# Fitting a minibinder to the strands of an ester cyclase

How can a small protein cover a surface where oily and charged side chains lie side by side? Burying nonpolar groups is favorable, but stripping water from a charge is costly unless a polar partner takes its place. That is the problem posed by this site, made mostly of β-strands, on an ester cyclase from Rhodobacterales. All structures and binding effects described here are computed predictions, and none has been measured.

Target sequence: MTETTEPLYRGYIDCLNTRDWARLGAFIDRDVDYNGTRIGLEGYRAMLERDVAAIPDLRFVIALLVCDARKVAARLVFDVTPTGLLFDLPVNGRRVRFTENVFYEVEAGKIRRVWSLIDTDAIAAQL

Starting binder, 64 residues: SEEEERDRALFREVLQFNRWFAPRNDGEPFRIIVDGVSLQINPGESLEEQAQEFVRMLRERRHQ

Predicted structure:
């Protein structure tokens, strides 16, 4: 049994869904890379705060998860009502459903690298 | 059956999703978690037997 990242990831998702930004550093490395850019923990938290501001009912739902000792791959499903622009699309209070495929590398018990791909075409098609 | 065929297709989809980790070391186990089922995949063992196990676990999950 090589599975050690699943509990970390589920704790991280709970952290996001509860908006517990004080706990974020338990899951996200101080020097985290996001989509090829080292935004660090502060940048990561700022990004999440902007996401919640744009989507007050934001909730991360795991539809599919693949884990080994160092890596996580997830498909996250969103069923939310953004109040204005989302990814430069004028959602403006419409309920939209979309997915994110996201990949993580874990080092020393924390998420060190994240690659995220959001299905923005699905959002646009609902407008 | 049609239900079994759909479950097998899901198994293959999950494994294809995993291929996005192309630099994964050959032979190392990994865990798939989908639709309430959690299953360790051992790449050195029969893929067909692991697919059969996945299908059985999904069926049991639906009939609990």
């Amino acid at each position: 049994m090589t599975e050690t990242t699943e509990p970390l990831y589920r704790g991280y998702i709970d952290c996001l869904n509860t908006r517990d930004w004080a706990r974020l550093g338990a899951f996200i490395d101080r020097d985290v890379d996001y989509n090829g850019t080292r935004i660090g923990l502060e940048g990561y938290r700022a990004m999440l705060e902007r996401d919640v501001a744009a989507i007050p009912d934001l909730r991360f739902v795991i539809a599919l998860l693949v884990c080994d000792a160092r890596k996580v791959a997830a498909r996250l499903v969103f069923d939310v009502t953004p109040t204005g622009l989302l990814f430069d699309l004028p959602v403006n209070g419409r309920r939209v459903r979309f997915t994110e495929n996201v990949f993580y590398e874990v080092e020393a018990g924390k998420i060190r690298r994240v690659w995220s791909l959001i299905d923005t075409d699905a959002i646009a098609a609902q407008l | 059956s049609e239900e079994e065929e759909r479950d097998r297709a899901l198994f293959r989809e999950v494994l294809q999703f995993n291929r996005w980790f192309a630099p994964r070391n050959d032979g190392e186990p990994f865990r798939i978690i989908v639709d309430g089922v959690s299953l360790q995949i051992n790449p050195g063992e029969s893929l067909e037997e692991q697919a059969q196990e996945f299908v059985r676990m999904l069926r049991e999950r639906r009939h609990q």

Each trial makes one or more replacements in the parent, meaning the best design so far. Target residues are always marked as such, and all others belong to the binder.

## The first helix and first strand

Trial 1. What does F21D, in the first helix, do?

Result: The design ranks lower. F21 rests against target A73 and F103, whereas the aspartate variant cannot be placed reliably. A charge is probably costly to bury in this nonpolar patch.

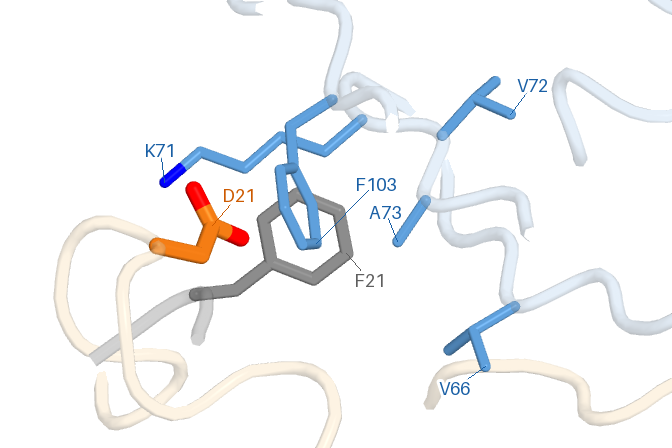
F21D near target A73 and F103, with the old side chain gray, the new one orange and target residues blue. Here and below, any dashes link polar atoms that lie close in one sampled model; the text counts only contacts that most of the models share.

Trial 2. How does F17I/R31L, spanning the first helix and first strand, fare?

Result: The rank is about the same, and the parent stays. F17 touches target L64, V66, A73, A74, R75 and N101, while isoleucine reaches only target V66. L31 loses arginine's contact with target M1 but keeps the backbone hydrogen bond to target C67. The contacts do not explain why the lost packing costs so little.

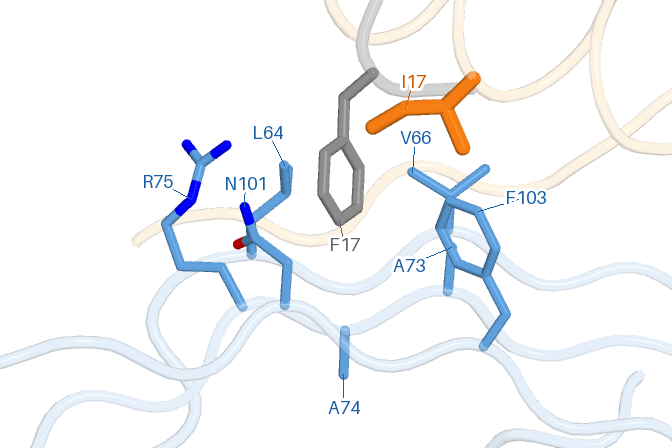
F17I among target L64, V66, A73, R75 and N101.

Trial 3. What follows from E13D/R31Y/I33V/Q40G, spread over the first helix and both strands?

Result: This variant ranks lower. In the parent, R31 and I33 pair through their backbones with target C67 and L65, while E13 and Q40 only graze the target. The variant has no dependable pose, so the cause is unresolved.

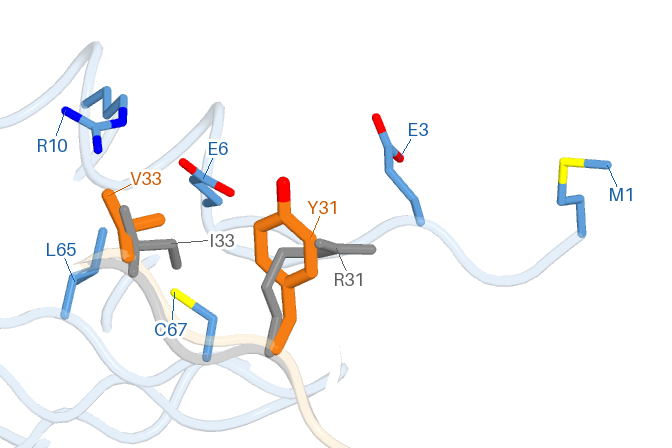
I33V and R31Y near target M1, E6, L65 and C67.

Trial 4. What about V34K/R61A, in the first strand and second helix?

Result: The modelled interface improves greatly, and this becomes the parent. K34 keeps valine's packing against target L64 and adds a hydrogen bond to the backbone of target A63. Lysine suits both jobs, having a hydrocarbon stem and a polar tip. Elsewhere, E13 gains packing against target R75, and F21 against target V66 and C67. Position 61 makes no lasting contact either way, so K34 is the likelier contributor, though neither replacement is tested alone.

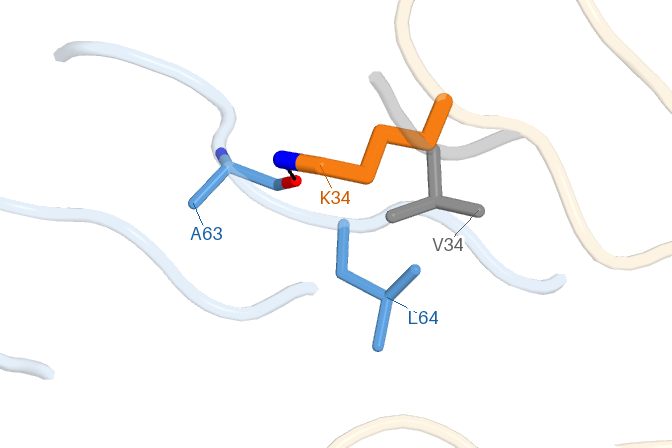
V34K beside target A63 and L64.

## The helix face and its surroundings

Trial 5. How does the first helix take E13Q/Q16M/F21I/N25F?

Result: The design ranks higher, and all four replacements carry forward. Where N25 scarcely reached the target, F25 lies against target V66, K71 and F103. I21 keeps only target V66 and A73 from the old ring's broad footprint. Q13 loses the salt bridge to target R75, and position 16 remains without a steady partner. The new ring may take over work from the old one, but the credit cannot be divided.

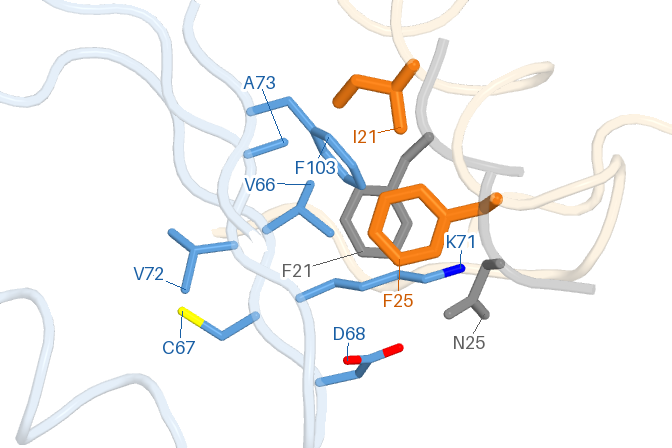
F21I and N25F near target V66, K71, A73 and F103.

Trial 6. What happens with W20Y, in the same helix?

Result: The modelled interface deteriorates. Tryptophan spans target N101, V102 and F103, but tyrosine retains only the first of these. Its smaller ring system apparently covers too little of this strand.

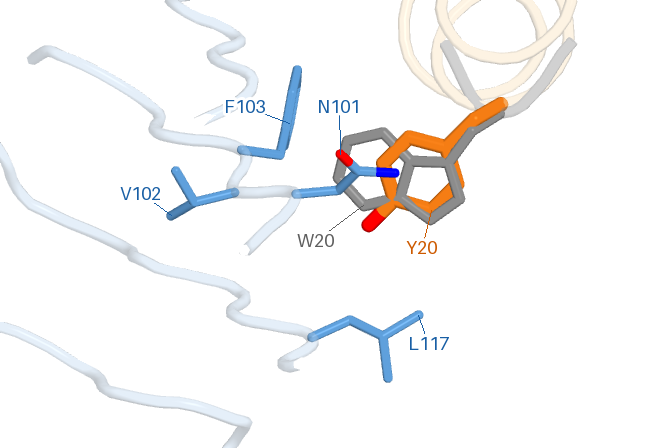
W20Y beside target N101, V102 and F103.

Trial 7. Where does R24L/F25Y/R31Y/I32W, in the first helix and strand, rank?

Result: Far lower. In the parent, R24 makes a backbone hydrogen bond with target K71, both R24 and F25 touch target F103, and I32 sits against target L64 and V66. Larger side chains at 25 and 32 could crowd the interface, but no reliable pose emerges to check this.

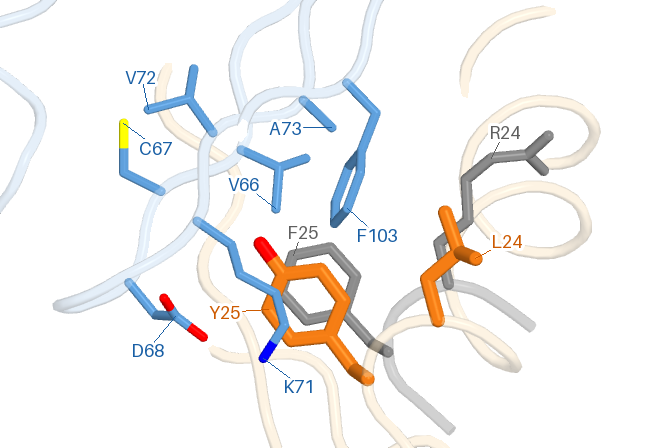
F25Y and R24L near target V66, D68, K71 and F103.

Trial 8. What does Q13K do in the first helix?

Result: The modelled interface deteriorates sharply. Q13 brushes target L64 and R75, while lysine brushes only the leucine, and I32 loses its packing there. Repulsion between lysine and the positive target R75 is a plausible cause.

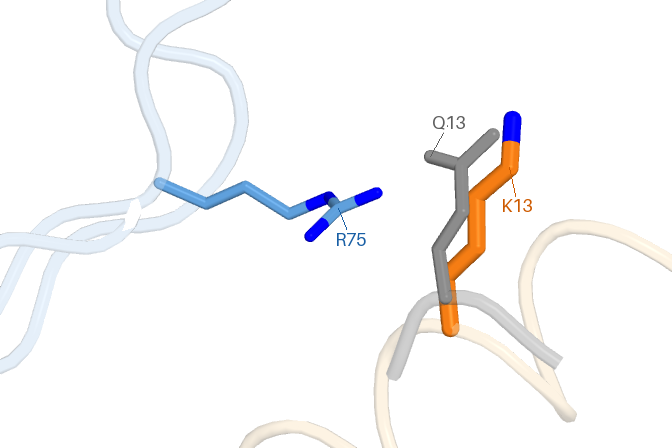
Q13K near target R75.

Trial 9. Does Q40L, in the second strand, matter?

Result: The rank holds roughly level, and the parent is retained. Neither side chain has a steady target contact, which probably explains the indifference.

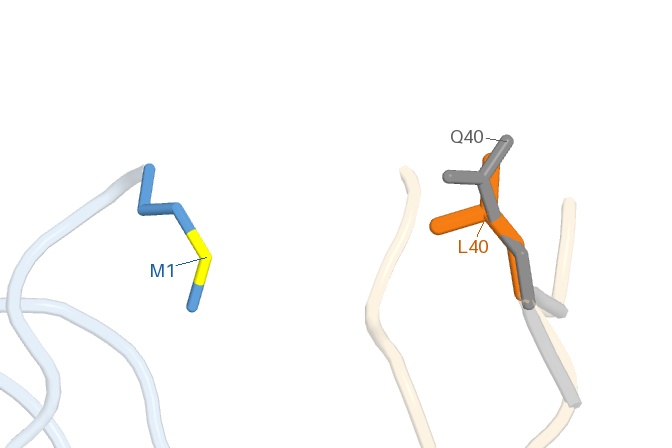
Q40L with target M1.

Trial 10. How does the pair W20Y/Q40G compare?

Result: It ranks lower. Y20 again gives up target V102 and F103, and position 40 stays unengaged. R24 gains contact with target W115, and F25 with target D68, without rescuing the design. Given trial 6, the missing tryptophan is the likely cause.

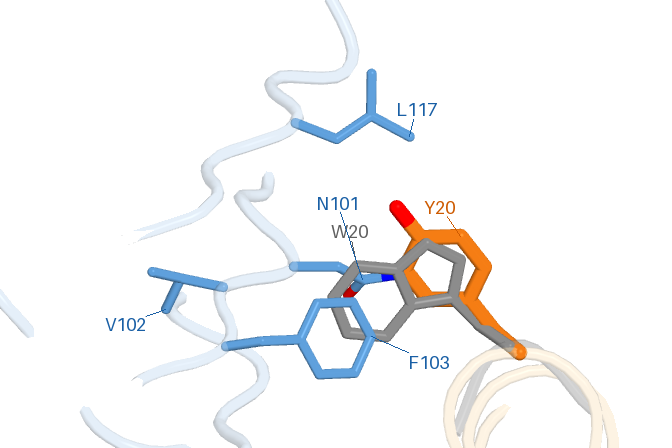
W20Y with target N101, V102, F103 and L117.

Trial 11. What comes of W20I/F25D/R31V/Q40W?

Result: The design ranks far lower. Its placement is uncertain, so new contacts cannot be read. R31 and Q40 touch little in the parent, whereas W20 and F25 both cover target F103. Losing both rings, and introducing an acid near target D68, may be responsible.

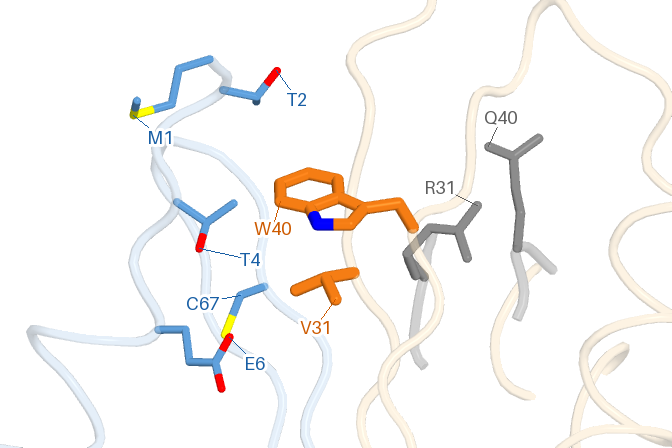
R31V and Q40W with target M1, T2, E6 and C67.

Trial 12. What is the effect of F30V, in the first strand?

Result: The rank is essentially unchanged, so F30 stays. Either residue touches target V66, suggesting that this contact needs no ring. Nearby, F25 gains target D68 and A73, while I21 loses the latter.

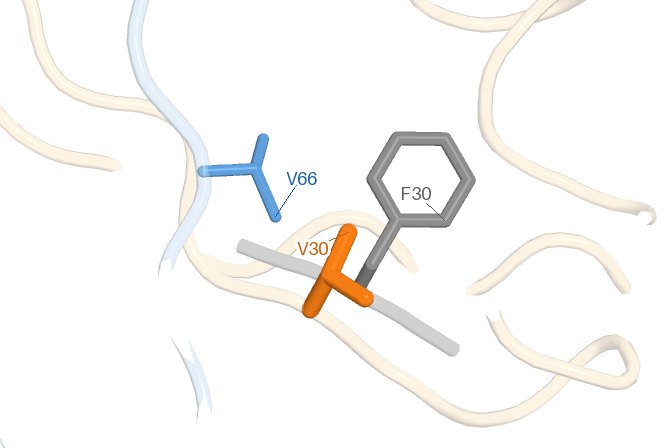
F30V beside target V66.

## The polar rim

Trial 13. How does Q13E, a return to the starting residue, fare?

Result: The modelled interface improves, giving a new parent. Glutamine's glancing contact becomes a salt bridge to target R75. The two side chains are similar in size, so charge is the likely reason, consistent with glutamate ranking above glutamine and lysine far below it.

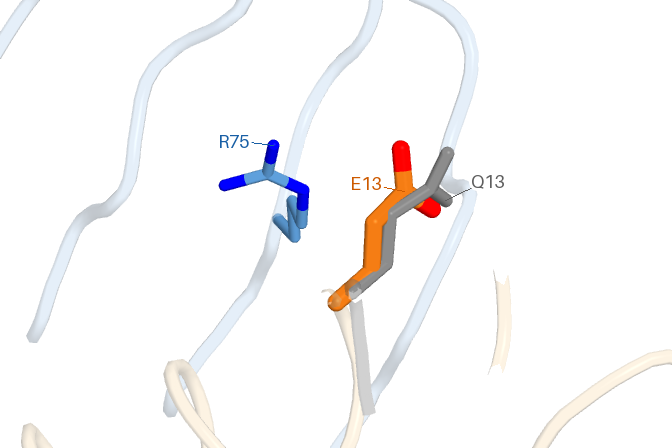
Q13E beside target R75.

Trial 14. And M16Q, another return in the first helix?

Result: The design ranks about level, and M16 remains. Methionine has no stable contact, whereas glutamine hydrogen-bonds to target R75 and N101. Those bonds may only repay the cost of giving up bonds to water.

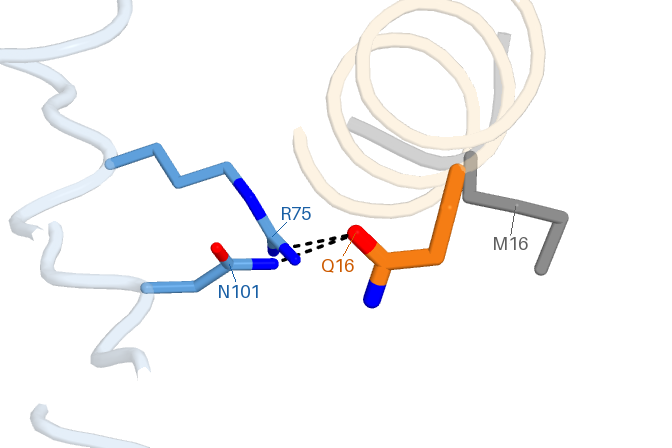
M16Q near target R75 and N101.

Trial 15. What does R24N/I33K do to the first helix and strand?

Result: The modelled interface deteriorates. N24 preserves arginine's contacts with target K71 and F103. K33 keeps the backbone bond to target L65 but trades packing on that residue for a salt bridge to target E6. Meanwhile, D26 loses its salt bridge to target K71. The losses seem to outweigh the gain, though neither replacement can be singled out.

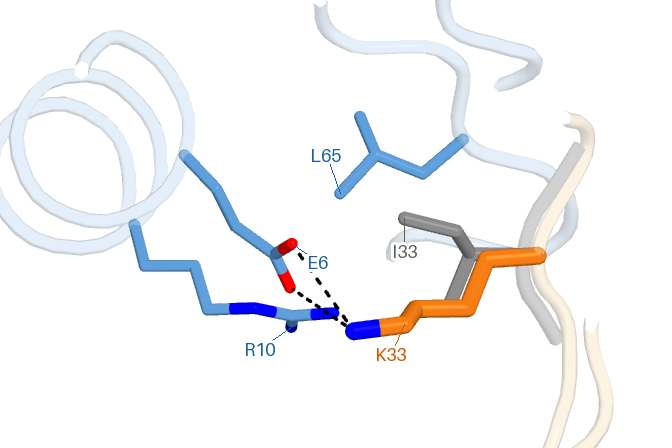
I33K near target E6, R10 and L65.

## The nonpolar center

Trial 16. Where does F25V/R31L/K34H/F54L, involving both helices and the first strand, land?

Result: It ranks far lower. The replacements remove the ring lying on target V66, D68, K71 and F103, along with the lysine bonded to target A63. R31 and F54 make only faint contact in the parent. With no trustworthy pose, the changes at 25 and 34 are merely suspects.

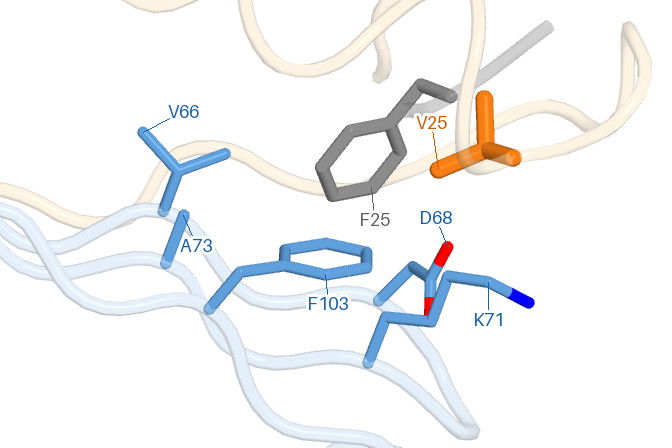
F25V near target V66, D68, K71 and F103.

Trial 17. How about F17M/F25N/R31K/K34A?

Result: The modelled interface deteriorates greatly. M17 keeps phenylalanine's partners and adds target V66, while K31 gains a salt bridge to target E6 and a backbone bond to target C67. However, N25 only skims the surface, A34 loses the bond to target A63, and W20 loses target N101 and V102. These losses probably dominate, although no replacement is isolated.

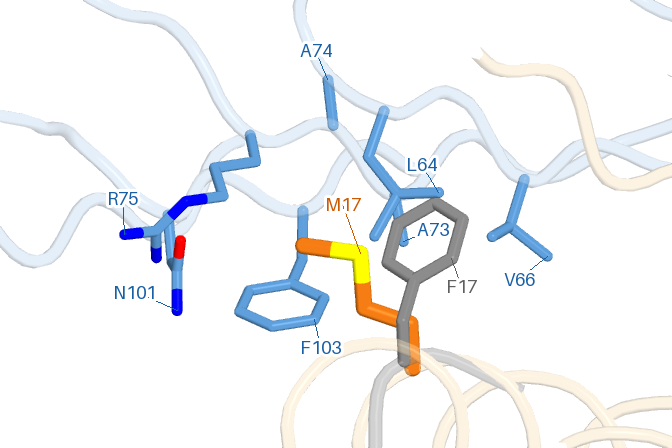
F17M near target L64, V66, A73 and R75, with the old binder laid onto the new pose.

Trial 18. What does I21V do in the first helix?

Result: The design ranks higher and becomes the parent. Valine keeps target A73 but gives up target V66, while E13 gains packing against target R75. The smaller side chain may let the helix settle more comfortably, though the contacts alone do not establish this.

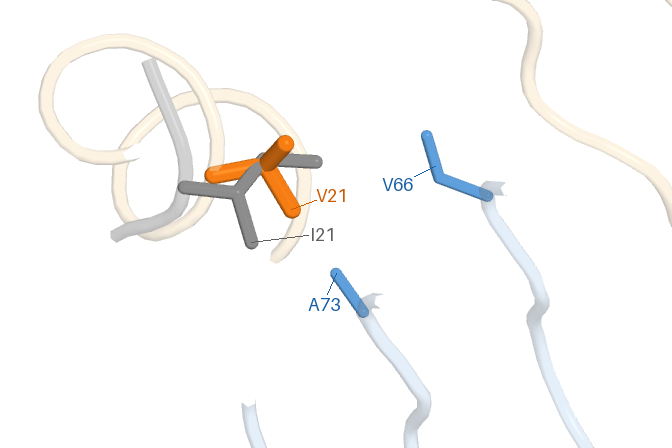
I21V beside target V66 and A73.

## The whole interface

The best design comes from trial 18. It carries Q16M/F21V/N25F/V34K/R61A relative to the start, ranks far higher, and has a confidently predicted interface.

Final sequence: SEEEERDRALFREVLMFNRWVAPRFDGEPFRIIKDGVSLQINPGESLEEQAQEFVRMLREARHQ

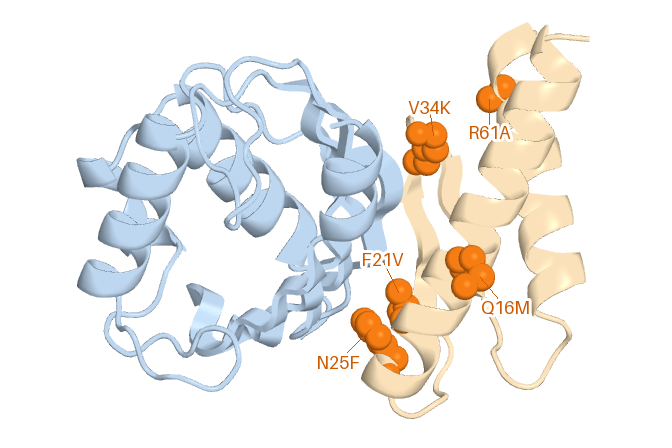
The final complex, with the target pale blue, the binder pale orange and side chains that differ from the start as orange spheres.

What does this target want from a binder? Along the helix, the predictions favor tryptophan at 20 across target N101, V102 and F103, and a small nonpolar valine at 21 against target A73. Phenylalanine at 25 accompanies them over target V66, K71 and F103, although its support comes only from combined replacements. F17 covers a broad patch, but its ring may be dispensable.

Along the strand, the favored design lays nonpolar residues at 30, 32 and 33 against target L64 to V66, with backbone pairing at 33. At the rim, the predictions favor glutamate at 13 facing target R75 and, less directly, lysine at 34 bonded to target A63 and an intact salt bridge from D26 to target K71.

They disfavor a positive charge at 13, a smaller ring at 20, an acid at 21, and combinations that remove F25. An added polar contact does not by itself ensure stronger predicted binding, so weigh each one against what it displaces.